How does a binder grip a surface made largely of loops? This site, on a ferredoxin family protein from the TACK group of archaea, mixes modest hydrophobic side chains with acidic groups and exposed backbone. A binder has to cover the greasy parts while finding partners for polar groups that would otherwise bond to water.

Here is the target: MDIPREEIPWFPSINYEKCIGCLTCVKMCPHNVYDVEGNAPRPVVKNPYECVIGCQSCARMCPNSAINFPSTEELKKTLRELRQKYSR

And here is our starting nanobody: EVQLLESGGGEVQPGGSLRLSCAASGFTFSDHYMSWYRQAPGKQREWVSTISDTGTPDYAESVKGRFTISRDNAKNTLYLQMSSLRAEDTAVYYCARISYERRDGRVIADTVWGQGTLVTVKP

Co-folded model of the target and the binder:
Amino acid sequence: MDIPREEIPWFPSINYEKCIGCLTCVKMCPHNVYDVEGNAPRPVVKNPYECVIGCQSCARMCPNSAINFPSTEELKKTLRELRQKYSR
Amino acid sequence: EVQLLESGGGEVQPGGSLRLSCAASGFTFSDHYMSWYRQAPGKQREWVSTISDTGTPDYAESVKGRFTISRDNAKNTLYLQMSSLRAEDTAVYYCARISYERRDGRVIADTVWGQGTLVTVKP
């Protein structure tokens, strides 16, 4: 049973009050999740559904803790509900 | 050609102060976030402070309250005022500009570094 990736809200969120524009997240993500805007520069989430479900390596590597993900418990709950929805 | 030239390093006693400068050329300085990094002997280079294009500063926790980053866009110069210096602050300090290129639909992130200026806080 295939759950559409777009129904799973697992992707990074950037707190721009904490972001220092270092682009570490852009450099390290192998899945092309991020893009960059402006000359400052500013990372943006371009392809949220290319983010691997459960991965949060970019949040761990961010030097000023600007990147957030849903909790593991929220992910588990969402997956359980979606599995029930798509089992029929 | 983009160039960043640091100056102002030297030896100080604990509790002393230094002001670092970084002269920038070859780009529109006022459009960019500018940063200071440092590298102590045998350690990885670590972030110290960043100032936004509009002048909003941010600091690593280890230097908050002791270091002040500033910029003078008319002079294309970045500064780091360091006070209450400790032995742990001994390092080569680097001015940095973070930028990127687009190539073949991809983003390639880049950093331009200065040559570094040595700060030694005596034991």

Every structure and binding effect we discuss is computed rather than measured, and any could be mistaken. Numbering runs sequentially along each chain, without an antibody scheme.

At the outset, the binder's CDR1 loop sets His32 against target Asn39, and Tyr33 against target Ile20, Gly21 and Ala40. Its framework Trp47 and CDR2 Thr50 also meet target Ile20, while CDR3 spreads over the target's Leu23, Val26, Val36 and Pro41 and reaches its Asp35. Each round modifies the best design so far and is compared with it.

Round one is V107A+D110G, and predicted affinity is diminished. In the binder's CDR3, Val107 rests against target Val26 and Val36, while Asp110 has no lasting contact. The variant cannot be placed reliably. Alanine may cover too little hydrophobic surface, or glycine may loosen the loop; we cannot separate the two.

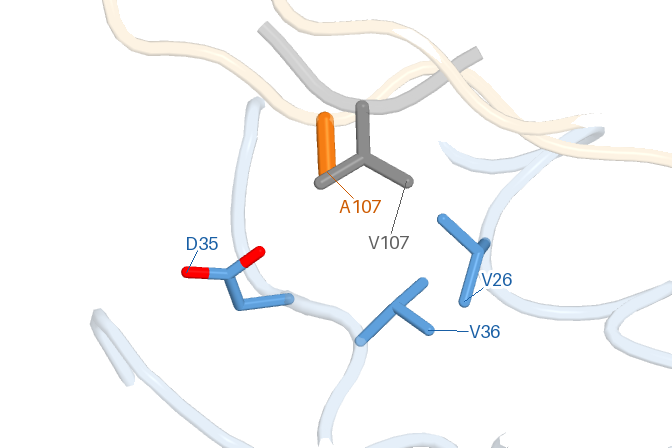
V107A, with the old side chain in gray, the new one in orange, and target Val26, Asp35 and Val36 in blue. Each close-up shows one of several predicted models, with close polar atoms joined by dashes; some don't hold up in repeat predictions, and the text doesn't count them.

For round two, D31E, the prediction is essentially no change. This CDR1 residue only grazes target Asn39 and Ala40, whether aspartate or glutamate. The extra methylene adds reach without finding a firm partner, so we keep the starting design.

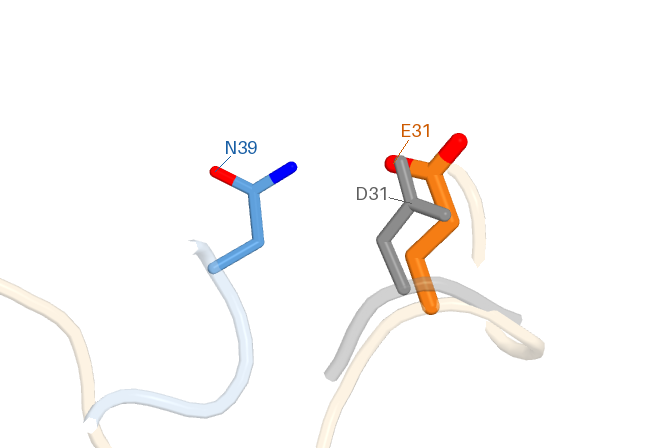
D31E beside target Asn39.

Next is the binder carrying T111Y, which is predicted to underperform the starting design. Its Thr111, in CDR3, brushes target Lys27; with tyrosine, no dependable binding arrangement emerges. So faint an original contact does little to explain the loss.

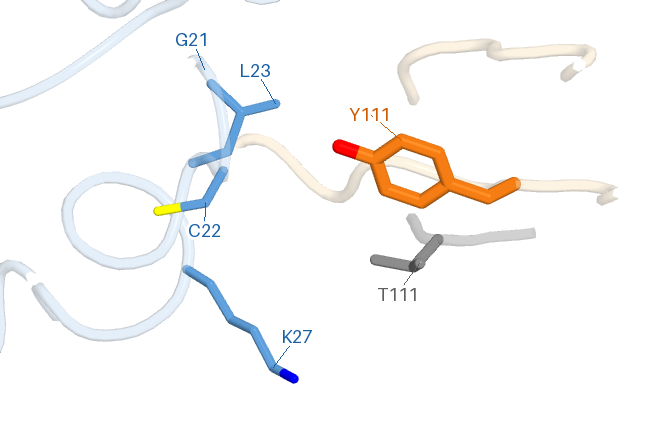
T111Y with target Gly21, Cys22, Leu23 and Lys27.

As for V107E, the binder ends up binding worse in the model. Valine's contact with target Val26 and Val36 gives way to an uncertain pose. A carboxylate is probably costly to strip of water on that nonpolar patch, particularly near the target's acidic Asp35.

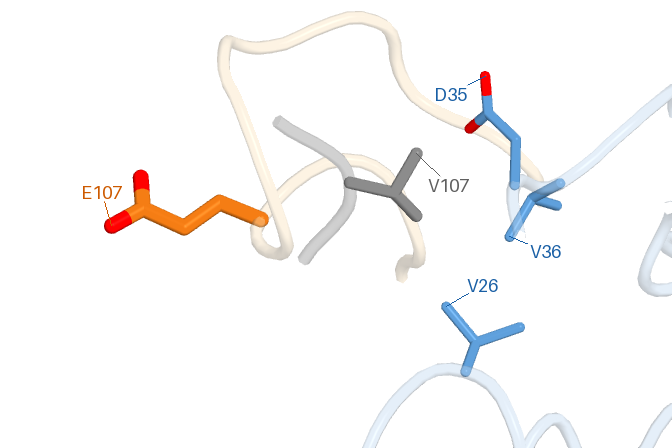
V107E near target Val26, Asp35 and Val36.

Predicted affinity after I98W+A109K stands below that of the starting design. In CDR3, Ile98 lies against target Cys22, Leu23 and Pro41, and Ala109 against target Leu23 and Lys27. The variant has no trustworthy pose. Tryptophan could crowd the surface, and the new lysine could repel target Lys27, but this round cannot apportion blame.

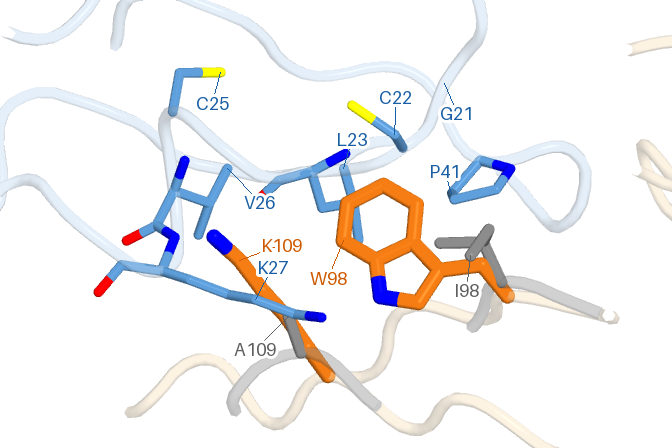
I98W+A109K laid onto the earlier pose, with target Cys22, Leu23, Lys27 and Pro41.

With R102L, computed affinity is diminished. The binder's Arg102, in CDR3, forms a salt bridge with target Asp35 and a hydrogen bond to the backbone of target Val36. Leucine's side chain can do neither, which plausibly explains why the complex becomes ill defined.

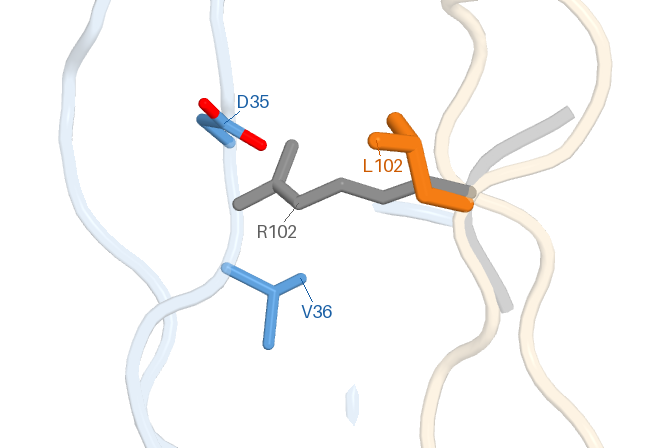
R102L laid onto the earlier pose, beside target Asp35 and Val36.

Round seven, I98W alone, registers as a predicted regression. Isoleucine's packing against target Cys22, Leu23 and Pro41 again gives way to an unreliable placement. Tryptophan is therefore unfavorable even without the lysine, perhaps because its fused rings need too much room.

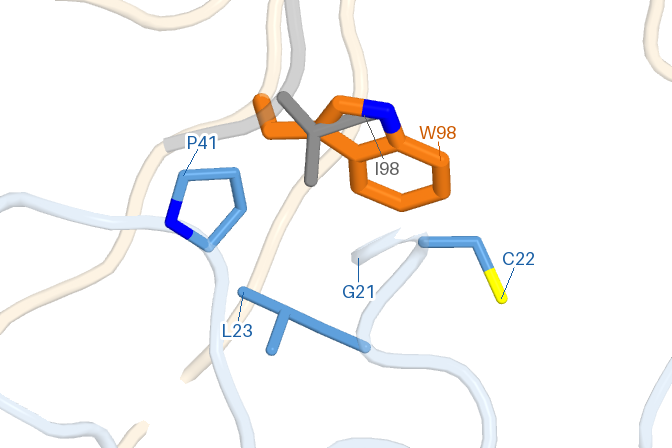
I98W among target Gly21, Cys22, Leu23 and Pro41.

Now take the binder carrying T50R+R102N, which is expected to underperform the starting design. Its Thr50 touches target Ile20, an awkward neighbor for a long, charged arginine. Asparagine at binder position 102, meanwhile, cannot keep the salt bridge to target Asp35. Either could matter, and there is no credible pose to consult.

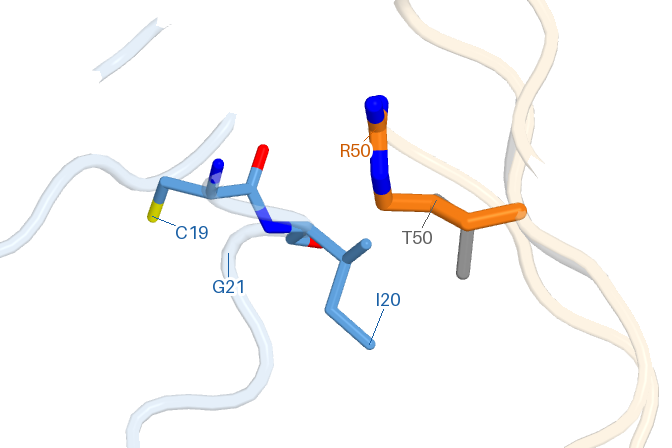
T50R laid onto the earlier pose, near target Cys19, Ile20 and Gly21.

As for D31E+I98H, the binder ends up with better predicted binding. Its Glu31 now hydrogen bonds to target Asn39, which aspartate only skimmed. Its His98 settles against target Gly21 and Cys22, where isoleucine met Cys22, Leu23 and Pro41. A small, flat ring may suit the backbone exposed at a glycine. D31E alone was neutral, which points to histidine or to cooperation between them. We carry both forward.

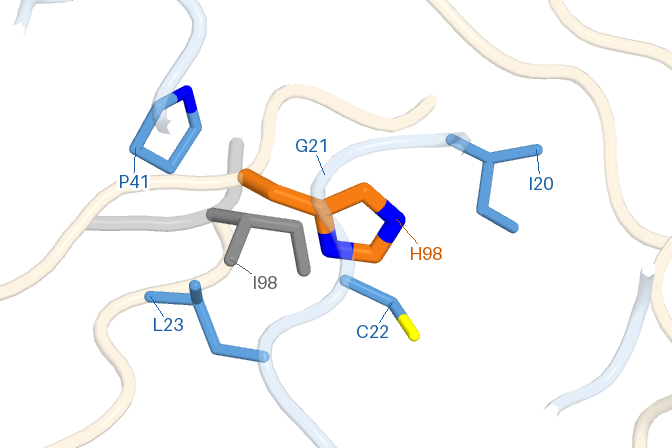
I98H with target Ile20, Gly21, Cys22, Leu23 and Pro41.

Modelled affinity after D58S stands above that of the best design so far. In CDR2, Asp58 hydrogen bonds to target Asn64, whereas serine merely brushes target Glu17, Ile20 and Asn64. Why would surrendering a hydrogen bond help? Possibly the charge costs more than the bond returns, through lost hydration or repulsion from target Glu17. Serine stays.

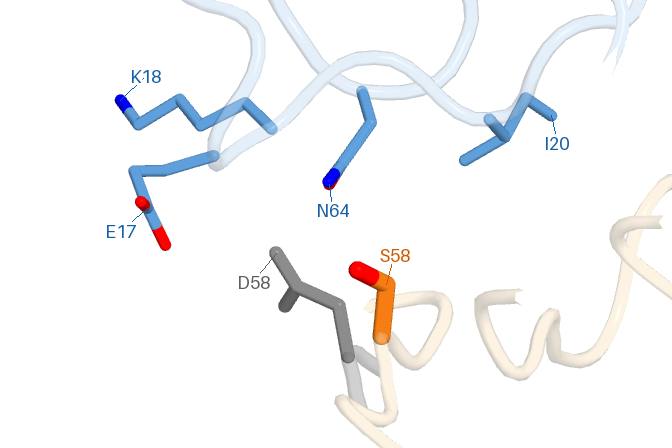
D58S near target Glu17, Lys18, Ile20 and Asn64.

With R103P, predicted affinity is sharply diminished. The binder's Arg103 has no persistent target contact, yet proline leaves the complex without a reliable arrangement. Proline restricts the backbone and removes its amide hydrogen, so it may distort CDR3 right beside the salt-bridging Arg102.

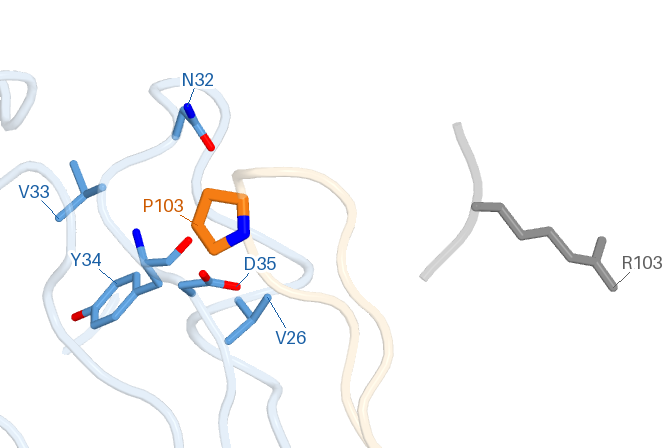
R103P laid onto the earlier pose, with target Val26, Asn32, Val33, Tyr34 and Asp35.

Round twelve, Y33N, comes in as a predicted improvement. In CDR1, tyrosine leans on target Ile20 and Ala40. Asparagine instead hydrogen bonds to the backbone of that Ile20, while preserving both the packing and the backbone-to-backbone bond with Ala40. The binder's Glu31 also gains a backbone bond to target Ala40. The smaller amide seems to let the loops pair more closely, and we adopt it.

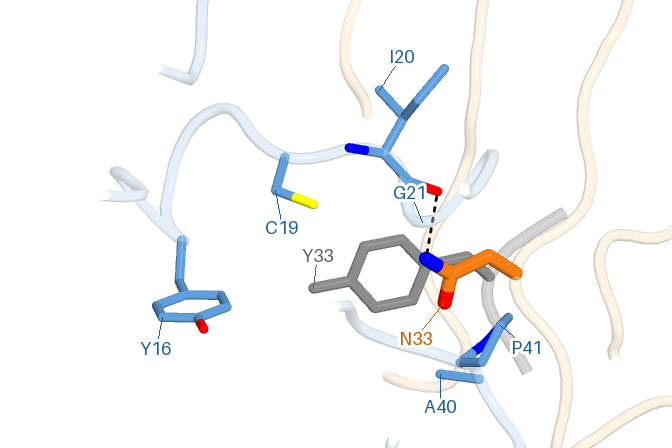
Y33N with target Ile20, Gly21, Ala40 and Pro41.

Here is the binder carrying H98I, which is predicted to underperform the best design so far by a wide margin. Histidine by now sits against target Gly21, Cys22 and Pro41. With isoleucine restored, the binder takes a different pose, and this residue only glances off target Ile20, Ala40 and Pro41. In this background, histidine appears to help set the binder's orientation.

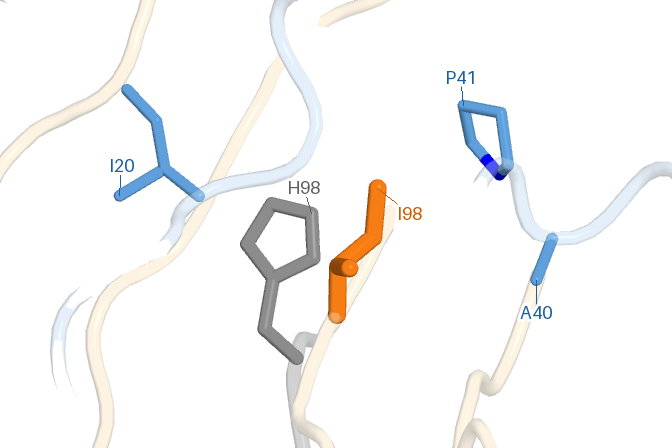
H98I, with the old binder laid onto the new pose, near target Ile20, Ala40 and Pro41.

As for Y59T, the binder is expected to bind about as well as before. Its Tyr59, in CDR2, scarcely reaches target Asn64, and threonine makes no consistent contact. There seems little to lose at this edge, and we retain tyrosine.

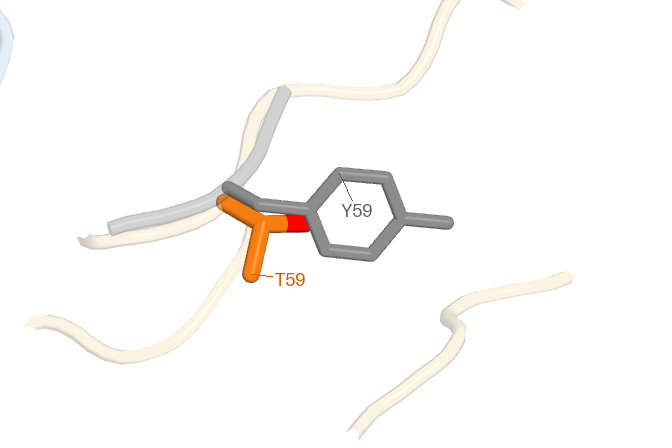
Y59T, with no target residue close enough to be drawn.

Computed affinity after R102K stands about level with that of the best design so far. Lysine preserves the salt bridge to target Asp35 and the bond to the backbone of target Val36, and the binder's Tyr100 picks up contact with target Glu37. Either long, positive side chain apparently serves. Arginine remains.

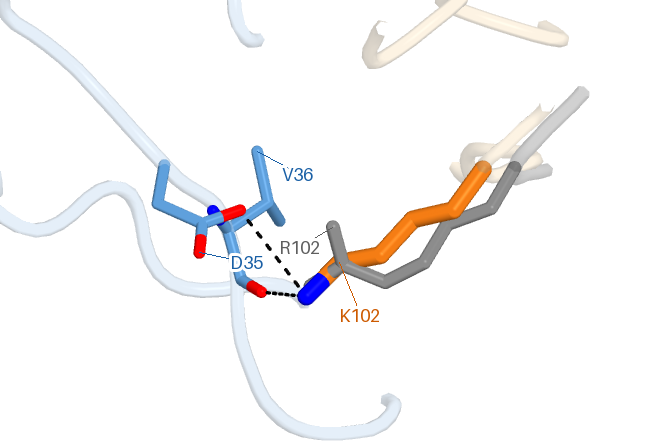
R102K beside target Asp35 and Val36.

With N33G, modelled affinity is diminished. Asparagine's bonds to target Ile20 and Ala40 disappear, leaving glycine in faint contact with target Asn39 and Ala40. The binder's Glu31 loses its backbone bond too. The benefit of asparagine thus seems to go beyond removing tyrosine's bulk: its amide probably helps hold CDR1 in register.

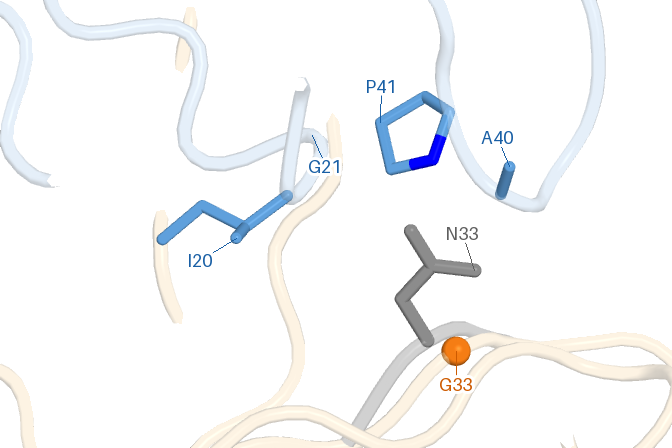
N33G with target Ile20, Gly21, Ala40 and Pro41.

For round seventeen, E31N, the prediction is no appreciable change. Glutamate's hydrogen bond to target Asn39 goes, but the backbone pairing with target Ala40 survives. That suggests the side-chain bond is dispensable here. We continue with glutamate.

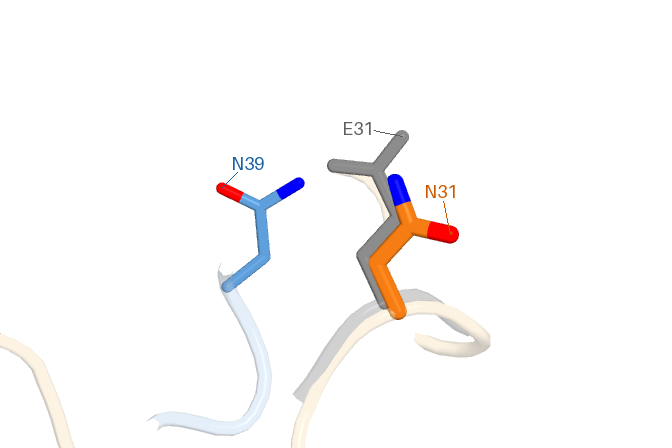
E31N beside target Asn39.

Consider the binder carrying S58G, which is predicted to underperform the best design so far. Serine lightly touches target Ile20 and Asn64, while glycine has no stable contact. Those touches may count, or glycine may make this stretch of CDR2 too flexible; the contacts alone cannot tell us.

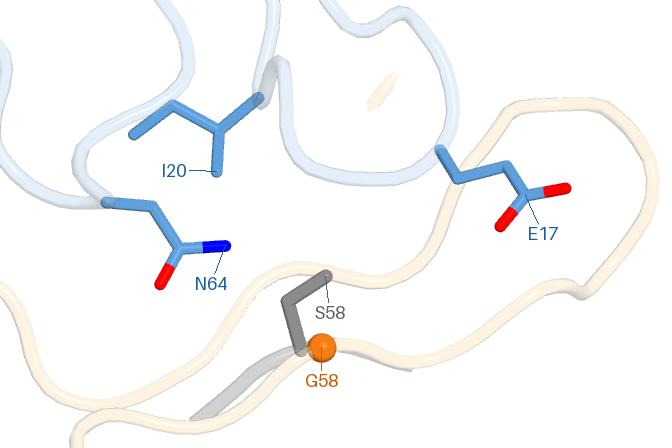
S58G near target Glu17, Ile20 and Asn64.

Predicted affinity after Y100F+V107F stands below that of the best design so far. In CDR3, Phe100 keeps tyrosine's packing against target Leu23, Val36 and Pro41 but, lacking the hydroxyl, loses the bond to the backbone of target Gly38. The binder's Phe107 meets target Asp35 and Val36, where valine met Val26 and Val36, and its Arg102 loses both salt bridge and hydrogen bond. The new ring at 107 may displace the arginine, though neither substitution is tested alone.

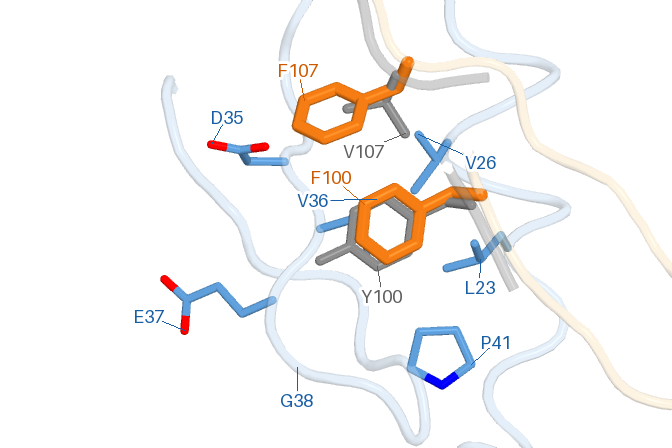
Y100F+V107F with target Leu23, Val26, Asp35, Val36, Gly38 and Pro41.

The best design overall therefore carries D31E+Y33N+D58S+I98H. It is predicted to bind far better than the starting nanobody, with a confidently modelled interface.

Its sequence is: EVQLLESGGGEVQPGGSLRLSCAASGFTFSEHNMSWYRQAPGKQREWVSTISDTGTPSYAESVKGRFTISRDNAKNTLYLQMSSLRAEDTAVYYCARHSYERRDGRVIADTVWGQGTLVTVKP

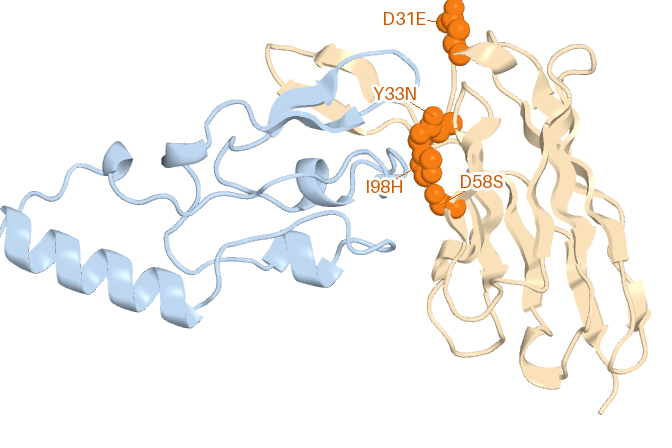
The whole final complex, with the target pale blue, the binder pale orange, and side chains that differ from the start as orange spheres.

So what does this target want? Along its loops, the predictions favor compact, polar side chains: asparagine at binder position 33, bonding to the backbone of target Ile20, and histidine at 98, lying against target Gly21, Cys22 and Pro41. The binder's backbone at 31 and 33 pairs with target Ala40, with some freedom in the side chain at 31. At binder position 58, serine is preferred to aspartate or glycine.

Further along CDR3, they favor arginine or lysine at 102, facing target Asp35, and valine at 107 on the target's Val26 and Val36. The binder's Tyr100 combines packing with a bond to target backbone, and its His32, Trp47 and Thr50 complete the interface, though their individual contributions remain untested.

What they disfavor is tryptophan at binder position 98 or a return to isoleucine there, an acid at 107, an uncharged residue at 102, proline at 103, tyrosine at 111 and glycine at 33. The designs predicted to fare best give the target's exposed backbone a partner and cover its hydrophobic patches without crowding them.